Interviewer: The target is the C-terminal domain-containing minor tail protein gp31 from Paracoccaceae, possibly just one domain: MPISQTTITGSVKTPGNLDAAITGITFTLTKSDYEAGEIIAKNTVNGAVIEADGDFSVTLWPNDKGMNGDSKYKMKFTFGDGSTVDLAEIYVKHSDTPKTIEDVALETKLAGALKGYTAVVLTQAEYDALATKSPTTAYILKGV

The starting antibody Fv is: VH: QVQLQESGPGLVAPSQSLSITCTVSGFSLTDYSVNWVRQPPGKGLEWLGMINSGGKTEYNSALKSRLSISKDNSKSQVFLKMNSLHTDDTARYYCARMKEFIMIYWGQGTTVTVSS VL: DIVLTQSPASLSASVGETVTITCRASGNVGGLLAWYQQKQGKSPQLLVYYAASLKDGVPSRFSGSGSGTQYSLKINSLQPDDFGSYYCQHSHEYPYTFGGGTKLEIK

Computed backbone of the complex, before any changes:
């Protein structure tokens, strides 16, 4: 591999009042940067399909490997009807092994907050016990 | 507590069909995917396929034409069907719960012997 | 399909030794690789997920490493309870596949 990669895993649930399920997630690079003489271009998009159980994985170039080190990713949900919802930006630190989206969200708190949605990390059981599911909350499921 | 338990026919003749039921408890099939794995005697593990919480299935490429996976969420049961059995299909058959690409909880497995 | 090639197919080692089992993937699995231990007559037990994360309750003498197409499971200070078979498995893309297994015998 001529440039670094980091795999991110996660599990998300459709917000409670939406007519269409989340079917995808995309990550768009906010600024161009360089690693080892190779350009990593602004607006490069990486994405993953999200299946009914909410699980996803995506491979991203880690922002902390950049010469400038000031890029981030814009996250976006895609829905079954083709509509999209913008989420907050994330900062991805390099790891040779997969990281969870909640780990990345924690790292992003040191570099900024999630944009446009409240993110709540909870178990499946806690999610099921919610009396209402917020239309502006991304529910990130952690293991039991 | 999470449990999975396989139940199958034990002995089946060649050319017939195999049906195995995975009964689960401690979780809902609407929240987790279930994978099927088999192990012939003295051999390694072989992934057979899966059914996700929404009912989508995926299969082992070599066995796809003979496999069918289905479920009944209300009965907490997942079903594996394999047609046109050969003696090579003799194995211990497992179901396992998968979440976030990880299979932590496995059943004890059930042995199926395909013999005349 | 991604093929996982484990090496060695079998090995014998003494209590207290350090052993390493390798898993080579025919394509990049992005670190979505797990290691299972299976004792005779028992179901597989997860040891390592995401290449290097230990399942809760697994002794720290087990460690996983690797990325891309090359992965390893290392067992430091081998104990009698460690004998059995070890399998790698990827969840990168369908179909998922297992490695051929490694039988570890304690001398």
């Amino acid at each position: 591999m001529p440039i670094s990669q980091t795999t991110i895993t996660g599990s998300v649930k459709t917000p409670g009042n939406l007519d269409a399920a989340i079917t995808g997630i995309t990550f768009t690079l906010t600024k161009s940067d360089y690693e080892a003489g190779e350009i990593i271009a602004k607006n490069t998009v990486n994405g993953a399909v999200i299946e009914a159980d909410g699980d996803f994985s995506v491979t991203l170039w880690p922002n902390d490997k950049g010469m400038n080190g000031d890029s981030k990713y814009k996250m976006k949900f895609t829905f079954g009807d083709g509509s999209t919802v913008d989420l907050a930006e994330i900062y991805v630190k390099h790891s040779d092994t997969p990281k969870t989206i909640e780990d990345v969200a924690l790292e992003t708190k040191l570099a900024g907050a999630l944009k446009g949605y409240t993110a709540v990390v909870l178990t499946q059981a806690e999610y099921d016990a919610l009396a209402t599911k917020s239309p502006t909350t991304a529910y990130i499921l952690k293991g039991v | 507590q999470v449990q999975l338990q396989e139940s199958g026919p034990g002995l089946v003749a060649p050319s017939q069909s195999l049906s195995i039921t995975c009964t689960v408890s401690g979780f809902s099939l609407t929240d987790y995917s279930v994978n099927w794995v088999r192990q012939p005697p003295g051999k390694g593990l072989e992934w057979l396929g899966m059914i996700n919480s929404g009912g989508k299935t995926e299969y082992n490429s070599a066995l796809k034409s003979r496999l069918s996976i289905s479920k009944d969420n209300s009965k907490s049961q997942v079903f594996l069907k394999m047609n046109s059995l050969h003696t090579d299909d003799t194995a211990r058959y497992y179901c396992a719960r998968m979440k976030e690409f990880i299979m932590i909880y496995w059943g004890q497995g059930t042995t199926v012997t395909v013999s005349s | 399909d991604i093929v996982l090639t484990q090496s060695p197919a079998s090995l014998s080692a003494s209590v207290g030794e350090t052993v390493t089992i390798t898993c080579r993937a025919s394509g990049n699995v992005g670190g979505l690789l797990a290691w299972y231990q299976q004792k005779q007559g028992k179901s597989p037990q997860l040891l390592v997920y995401y290449a290097a994360s230990l399942k809760d309750g697994v002794p720290s003498r087990f460690s996983g490493s690797g990325s891309g197409t090359q992965y390893s499971l290392k067992i430091n200070s081998l104990q009698p309870d460690d004998f059995g078979s070890y399998y790698c498995q990827h969840s990168h893309e369908y179909p998922y596949t297992f490695g051929g297994g490694t039988k570890l015998e304690i001398k």

How does it sit?

Designer: The structures, and every gain, loss or tie, are computed estimates, not measurements. Binder residues are marked HC (heavy chain) or LC (light chain) and numbered sequentially along each; unmarked residues are the target's. HC CDR3 lies against the target's strands, with HC Phe101 over Thr9 and Asp55 through Ser57, and HC Lys99 paired with Asp55. HC CDR2 meets Glu51 and Asp53, while the LC covers Thr7, Thr9 and the Pro98 loop.

Interviewer: Does HC Glu100 to Arg make the binder less effective?

Designer: No, it is predicted to be more effective. Glutamate touches Ser11 and makes a backbone hydrogen bond to Asp55. Arginine keeps both, reaches Gly10 and Val144, hydrogen-bonds to the Leu141 backbone and forms a salt bridge with Glu102. Length and positive charge both seem useful. This becomes the working design.

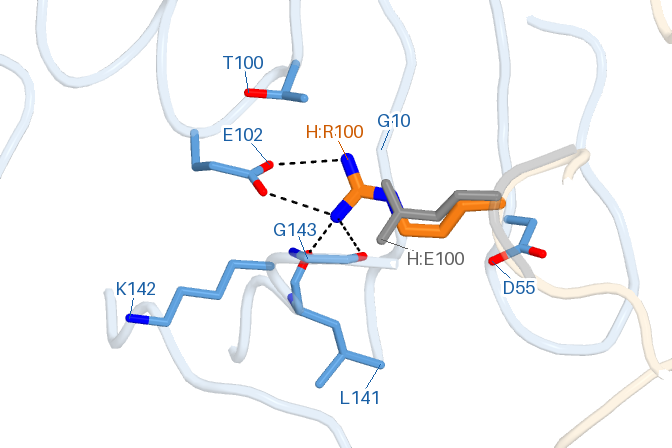
HC Glu100 to Arg near Asp55, Glu102 and Leu141, with the old side chain gray, the new one orange and target residues blue. Only one of the repeated predictions is pictured each time, with dashes for its possible hydrogen bonds; the text goes by what most predictions agree on, which may be fewer bonds.

Interviewer: True or false: HC Lys99 to Arg changes binding very little.

Designer: True, as modelled. The Asp55 salt bridge survives, while bonds to Ser11 and Asp53 give way to contacts with Gln124 and Val144. The trade looks even, and lysine stays.

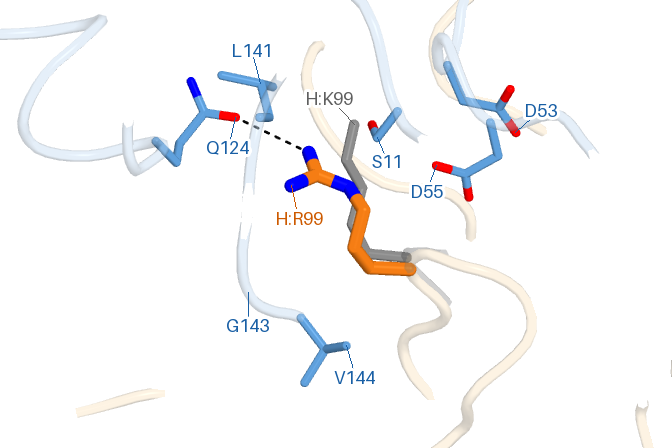
HC Lys99 to Arg near Ser11, Asp53, Asp55 and Gln124.

Interviewer: Would it bind better or worse after LC Tyr50 to His?

Designer: Worse, by prediction. This CDR2 tyrosine hydrogen-bonds to Thr9 and rests against both Thr9 and Pro98. Histidine retains only Pro98, probably being too short to span the two.

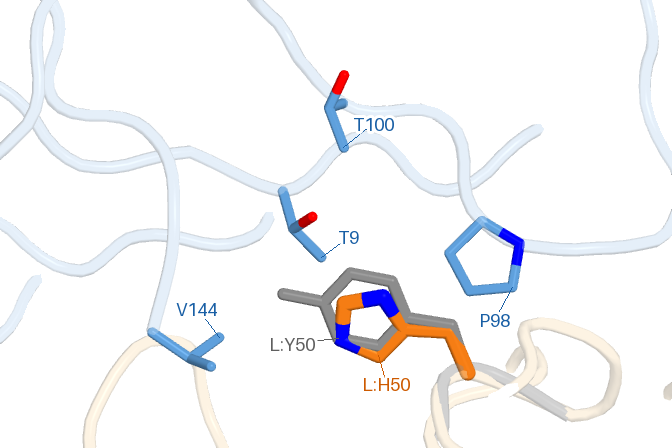
LC Tyr50 to His near Thr9 and Pro98.

Interviewer: Does a variant combining HC Met98 to Gln and HC Arg100 to Ala bind more tightly or more loosely?

Designer: Much more loosely, in the model. Neither residue at HC 98 makes lasting target contact. Alanine keeps only the backbone bond to Asp55, and HC Lys99 now sits near the like-charged Lys13. I suspect the missing arginine, but this pair cannot establish that.

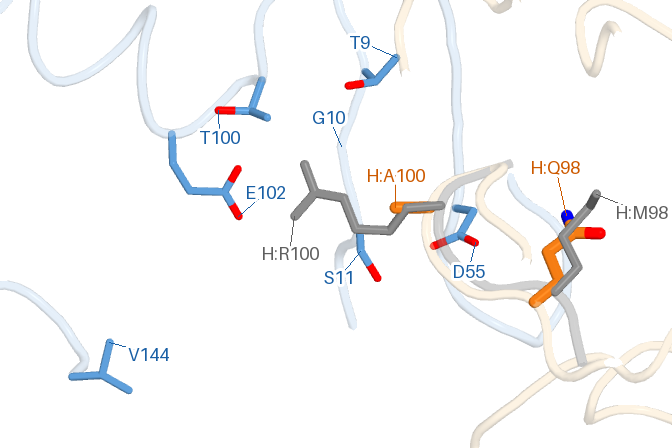
HC Met98 to Gln and HC Arg100 to Ala near Ser11, Asp55 and Glu102.

Interviewer: With HC Arg100 to Ala alone, would binding get stronger?

Designer: No, it is expected to weaken sharply. The Glu102 salt bridge, the Leu141 bond and the surrounding packing all disappear. Removing this side chain is enough for a large loss, even with the backbone bond intact.

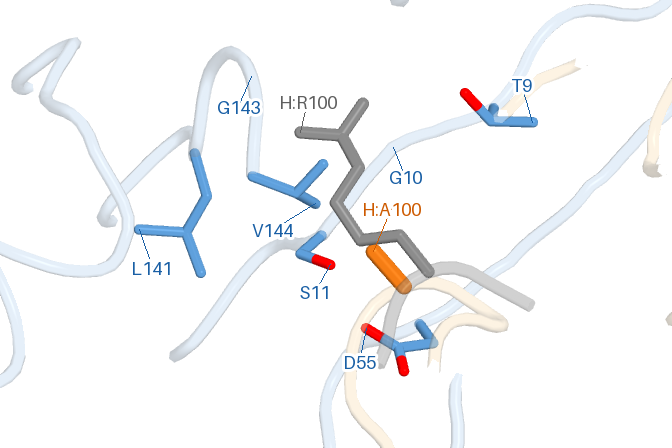
HC Arg100 to Ala near Gly10, Ser11, Leu141 and Val144.

Interviewer: Does LC Gly31 to Asp make it less effective?

Designer: Yes, far less, computationally. This CDR1 glycine only grazes Pro98, and with aspartate the complex has no reliable placement. Crowding or a disturbed loop shape is possible, but there are no new contacts to judge from.

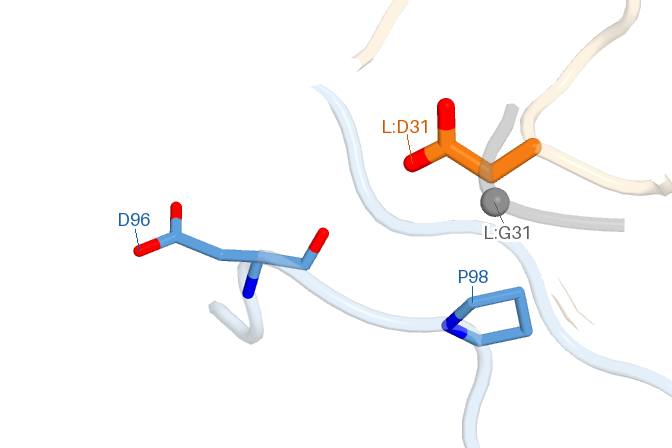
LC Gly31 to Asp near Asp96 and Pro98.

Interviewer: True or false: LC Gly31 to Thr makes little difference.

Designer: False; predicted binding deteriorates greatly. Again the binder cannot be placed with confidence. Threonine is neutral, so charge alone cannot explain both losses. Glycine's small size or backbone freedom may be what matters.

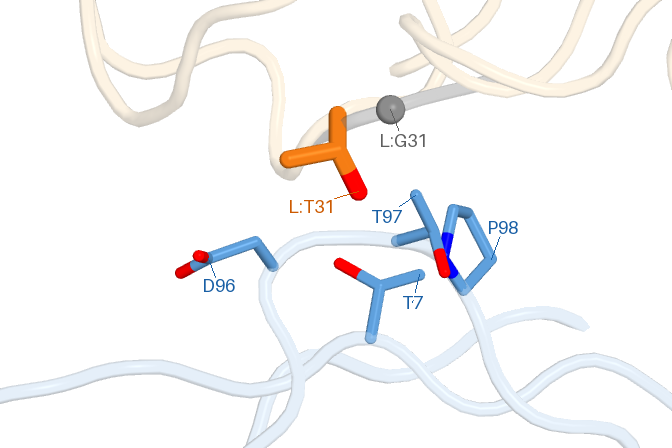
LC Gly31 to Thr near Thr7 and Pro98.

Interviewer: Better or worse after HC Asn52 to Thr?

Designer: Better, the model says. This CDR2 position trades a hydrogen bond to Glu51 for packing against Ile50, which suits threonine's methyl group. HC Ser33 and HC Ser53 gain hydrogen bonds to Asp53, although HC Lys99 loses its bond there and HC Asp31 loses a salt bridge with Lys13. Threonine joins the working design.

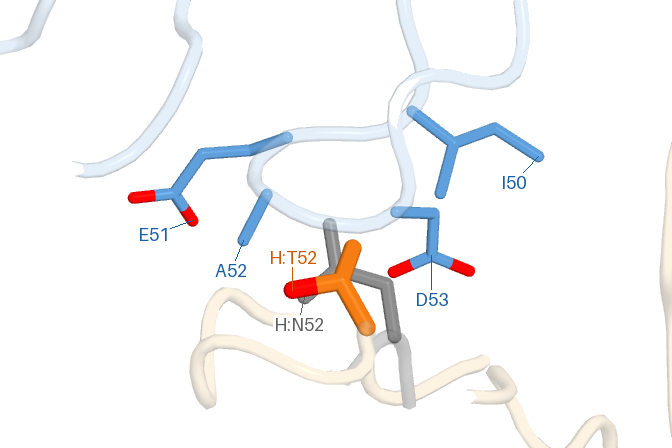
HC Asn52 to Thr near Ile50, Glu51 and Asp53.

Interviewer: On that background, does HC Lys99 to Arg bind more tightly or more loosely?

Designer: Neither; it should bind about as well. Both residues pair with Asp55 and touch Val144. Arginine adds a bond to Gln124, but HC Arg100 loses its packing against Ser11. Either positive side chain seems adequate, so lysine remains.

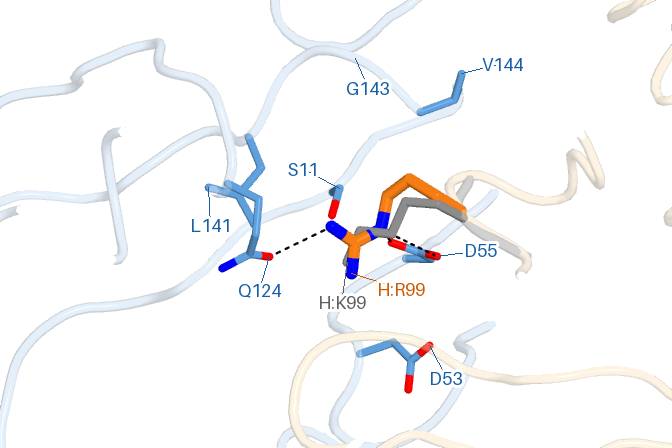
HC Lys99 to Arg near Asp55, Gln124 and Val144.

Interviewer: Would HC Phe101 to Met with LC Leu32 to Phe strengthen binding?

Designer: No, it is predicted to weaken. The new LC ring settles against Thr7, Thr9 and Pro98, which leucine only brushes. But where HC Phe101 covers Ile50, Asp55, Phe56 and Ser57, methionine keeps just Ile50, and backbone bonds to Asp53 go too. Losing the broad HC ring may outweigh the LC gain, though neither mutation is isolated.

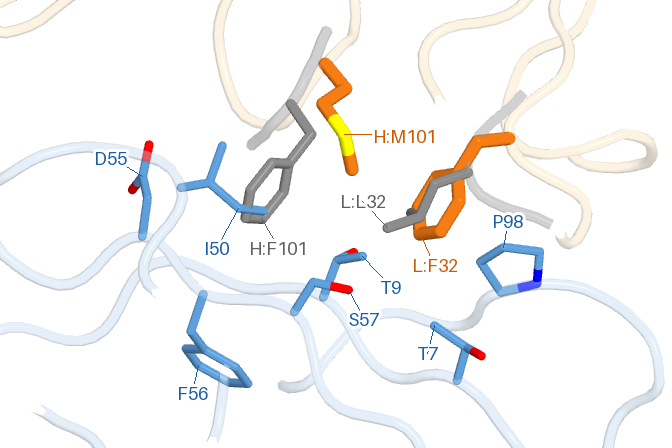
HC Phe101 to Met and LC Leu32 to Phe near Thr7, Ile50, Phe56 and Pro98.

Interviewer: Does HC Ile104 to Pro make it less effective?

Designer: No, about equally effective in the prediction. Proline gives up isoleucine's contact with Val144, and HC Arg97 loses its bond to that residue, while HC Lys99 regains the Asp53 backbone. These contacts at the target's tail appear dispensable, but the working design is unchanged.

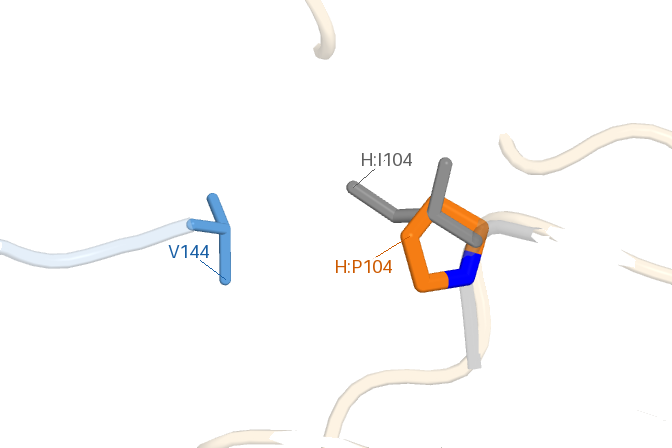
HC Ile104 to Pro near Val144.

Interviewer: True or false: HC Met103 to Leu with LC Ala51 to Thr changes little.

Designer: False; modelled binding improves. Neither residue at HC 103 holds a target contact. In LC CDR2, threonine fits against Thr97, which alanine only skims, and HC Thr52 gains a bond to the Glu51 backbone. Filling that gap may help, but leucine could act indirectly. Both enter the working design.

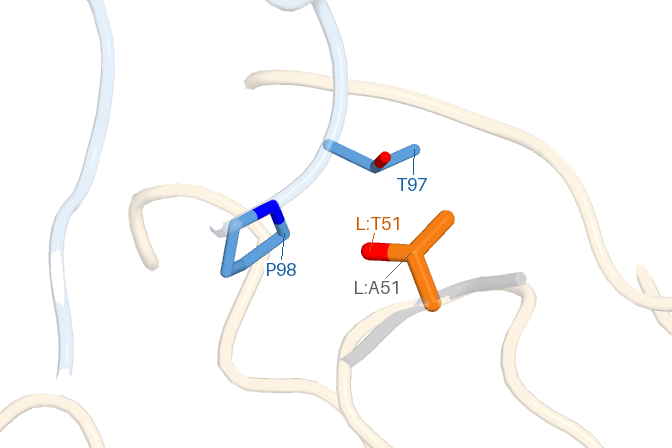
HC Met103 to Leu and LC Ala51 to Thr, with Thr97 and Pro98 shown.

Interviewer: Better or worse after LC Gly31 to Glu?

Designer: Worse, it is predicted. Glutamate makes fuller contact with Pro98 than glycine does, but LC Thr51 comes off Thr97. As with aspartate and threonine, a side chain here may disturb the fit against this loop.

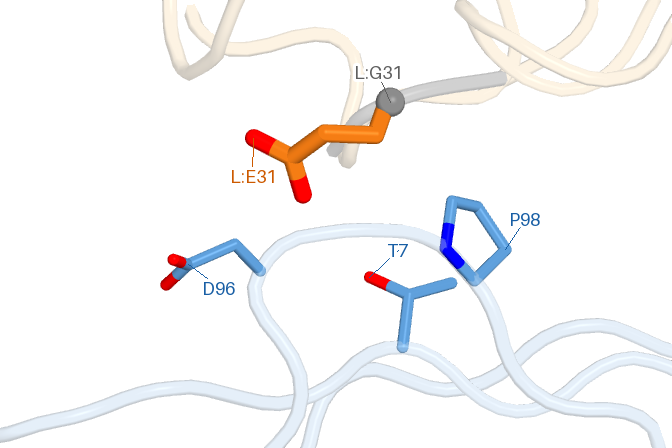
LC Gly31 to Glu near Asp96 and Pro98.

Interviewer: Do LC Gly30 to Phe and LC Leu32 to Tyr together tighten or loosen binding?

Designer: They loosen it greatly, in the model. Phenylalanine touches Gln5 and Thr59 but loses glycine's backbone bond to Thr7. Tyrosine keeps leucine's contacts and adds Thr9, Ser57 and a bond to the Ile8 backbone. Meanwhile HC contacts with Ile50 and Glu51 are lost as others form. The bulk may shift the binder, but the contacts don't clearly explain so large a drop, or which mutation causes it.

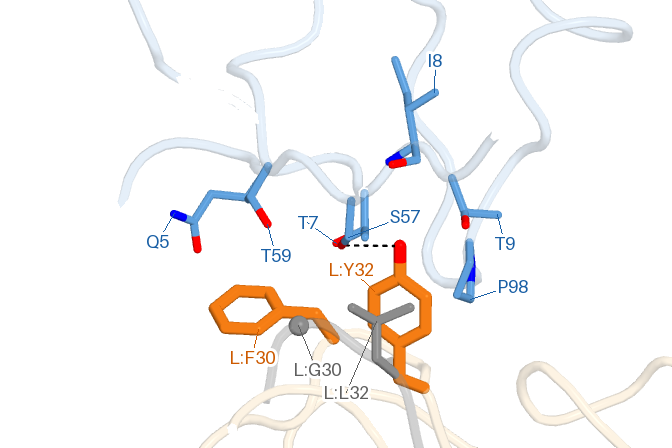
LC Gly30 to Phe and LC Leu32 to Tyr near Gln5, Thr7, Ile8 and Pro98.

Interviewer: Would HC Ser33 to Tyr with HC Thr52 to Lys make binding stronger?

Designer: No, I expect it to weaken. Lysine forms a salt bridge with Glu51 but gives up threonine's hydrogen bonds and Ile50 contact. Tyrosine, in CDR1, only brushes Gly54 and Asp55, and bonds to Asp53 from both HC Ser33 and HC Ser53 vanish. One salt bridge apparently cannot replace that close polar network.

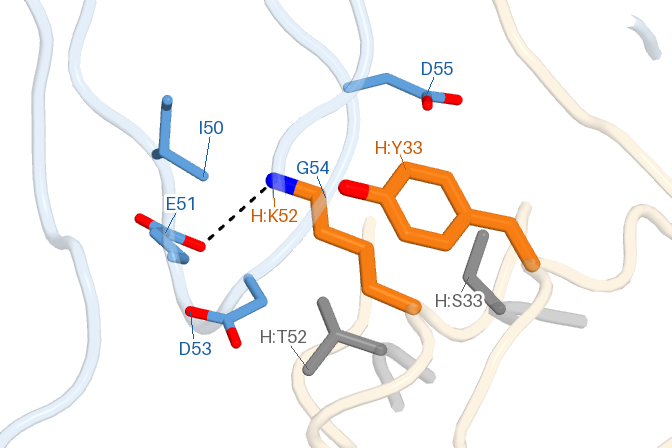
HC Ser33 to Tyr and HC Thr52 to Lys near Ile50, Glu51 and Asp53.

Interviewer: Does HC Phe101 to Ile make it less effective?

Designer: Yes, far less by prediction, and no trustworthy binding arrangement emerges. Isoleucine is hydrophobic too, so the ring's flat, broad shape over Ile50 and Asp55 through Ser57 probably matters. That fits the loss in the methionine variant.

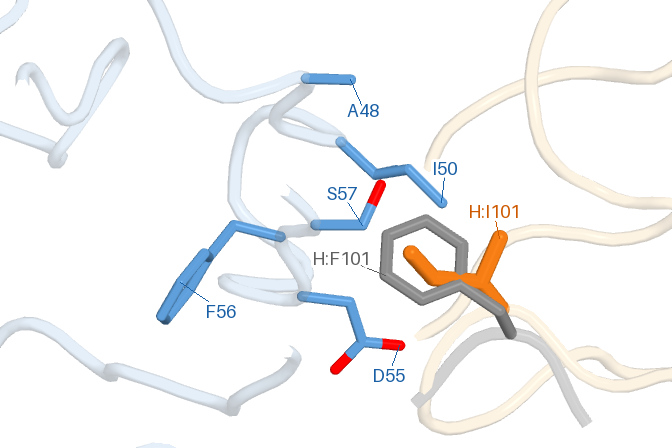
HC Phe101 to Ile near Ile50, Asp55, Phe56 and Ser57.

Interviewer: Which design comes out best?

Designer: The one carrying HC Asn52 to Thr, HC Glu100 to Arg, HC Met103 to Leu and LC Ala51 to Thr. It is predicted to bind far better than the start, with moderate confidence in its interface.

Its sequence is: VH: QVQLQESGPGLVAPSQSLSITCTVSGFSLTDYSVNWVRQPPGKGLEWLGMITSGGKTEYNSALKSRLSISKDNSKSQVFLKMNSLHTDDTARYYCARMKRFILIYWGQGTTVTVSS VL: DIVLTQSPASLSASVGETVTITCRASGNVGGLLAWYQQKQGKSPQLLVYYTASLKDGVPSRFSGSGSGTQYSLKINSLQPDDFGSYYCQHSHEYPYTFGGGTKLEIK

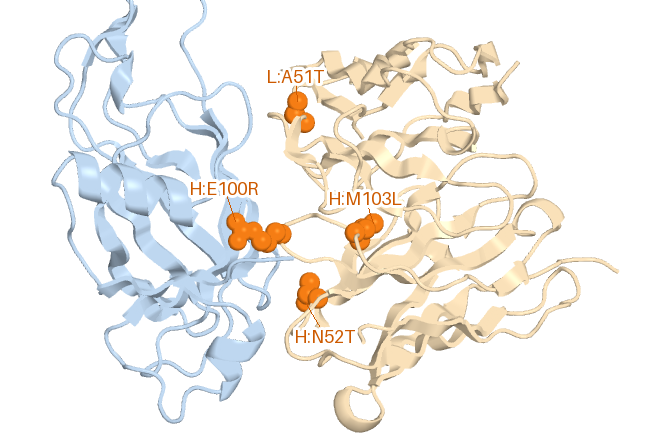
The whole final complex, with the target pale blue, the binder pale orange and side chains that differ from the start as orange spheres.

Interviewer: So what does this target want?

Designer: The predictions favor arginine at HC 100 reaching Glu102, phenylalanine at HC 101 lying across the strand surface, and either lysine or arginine at HC 99 for Asp55. Around Ile50, Glu51 and Asp53, they favor small polar residues: HC Ser33, HC Thr52 and HC Ser53. LC Tyr50 should bridge Thr9 and Pro98, and threonine at LC 51 may help against Thr97, though it only appears alongside HC Leu103.

They argue against trimming HC Arg100, removing the HC Phe101 ring, replacing LC Gly31, or adding paired bulk at LC 30 and 32 or HC 33 and 52. Extra contacts in one place can cost the fit elsewhere.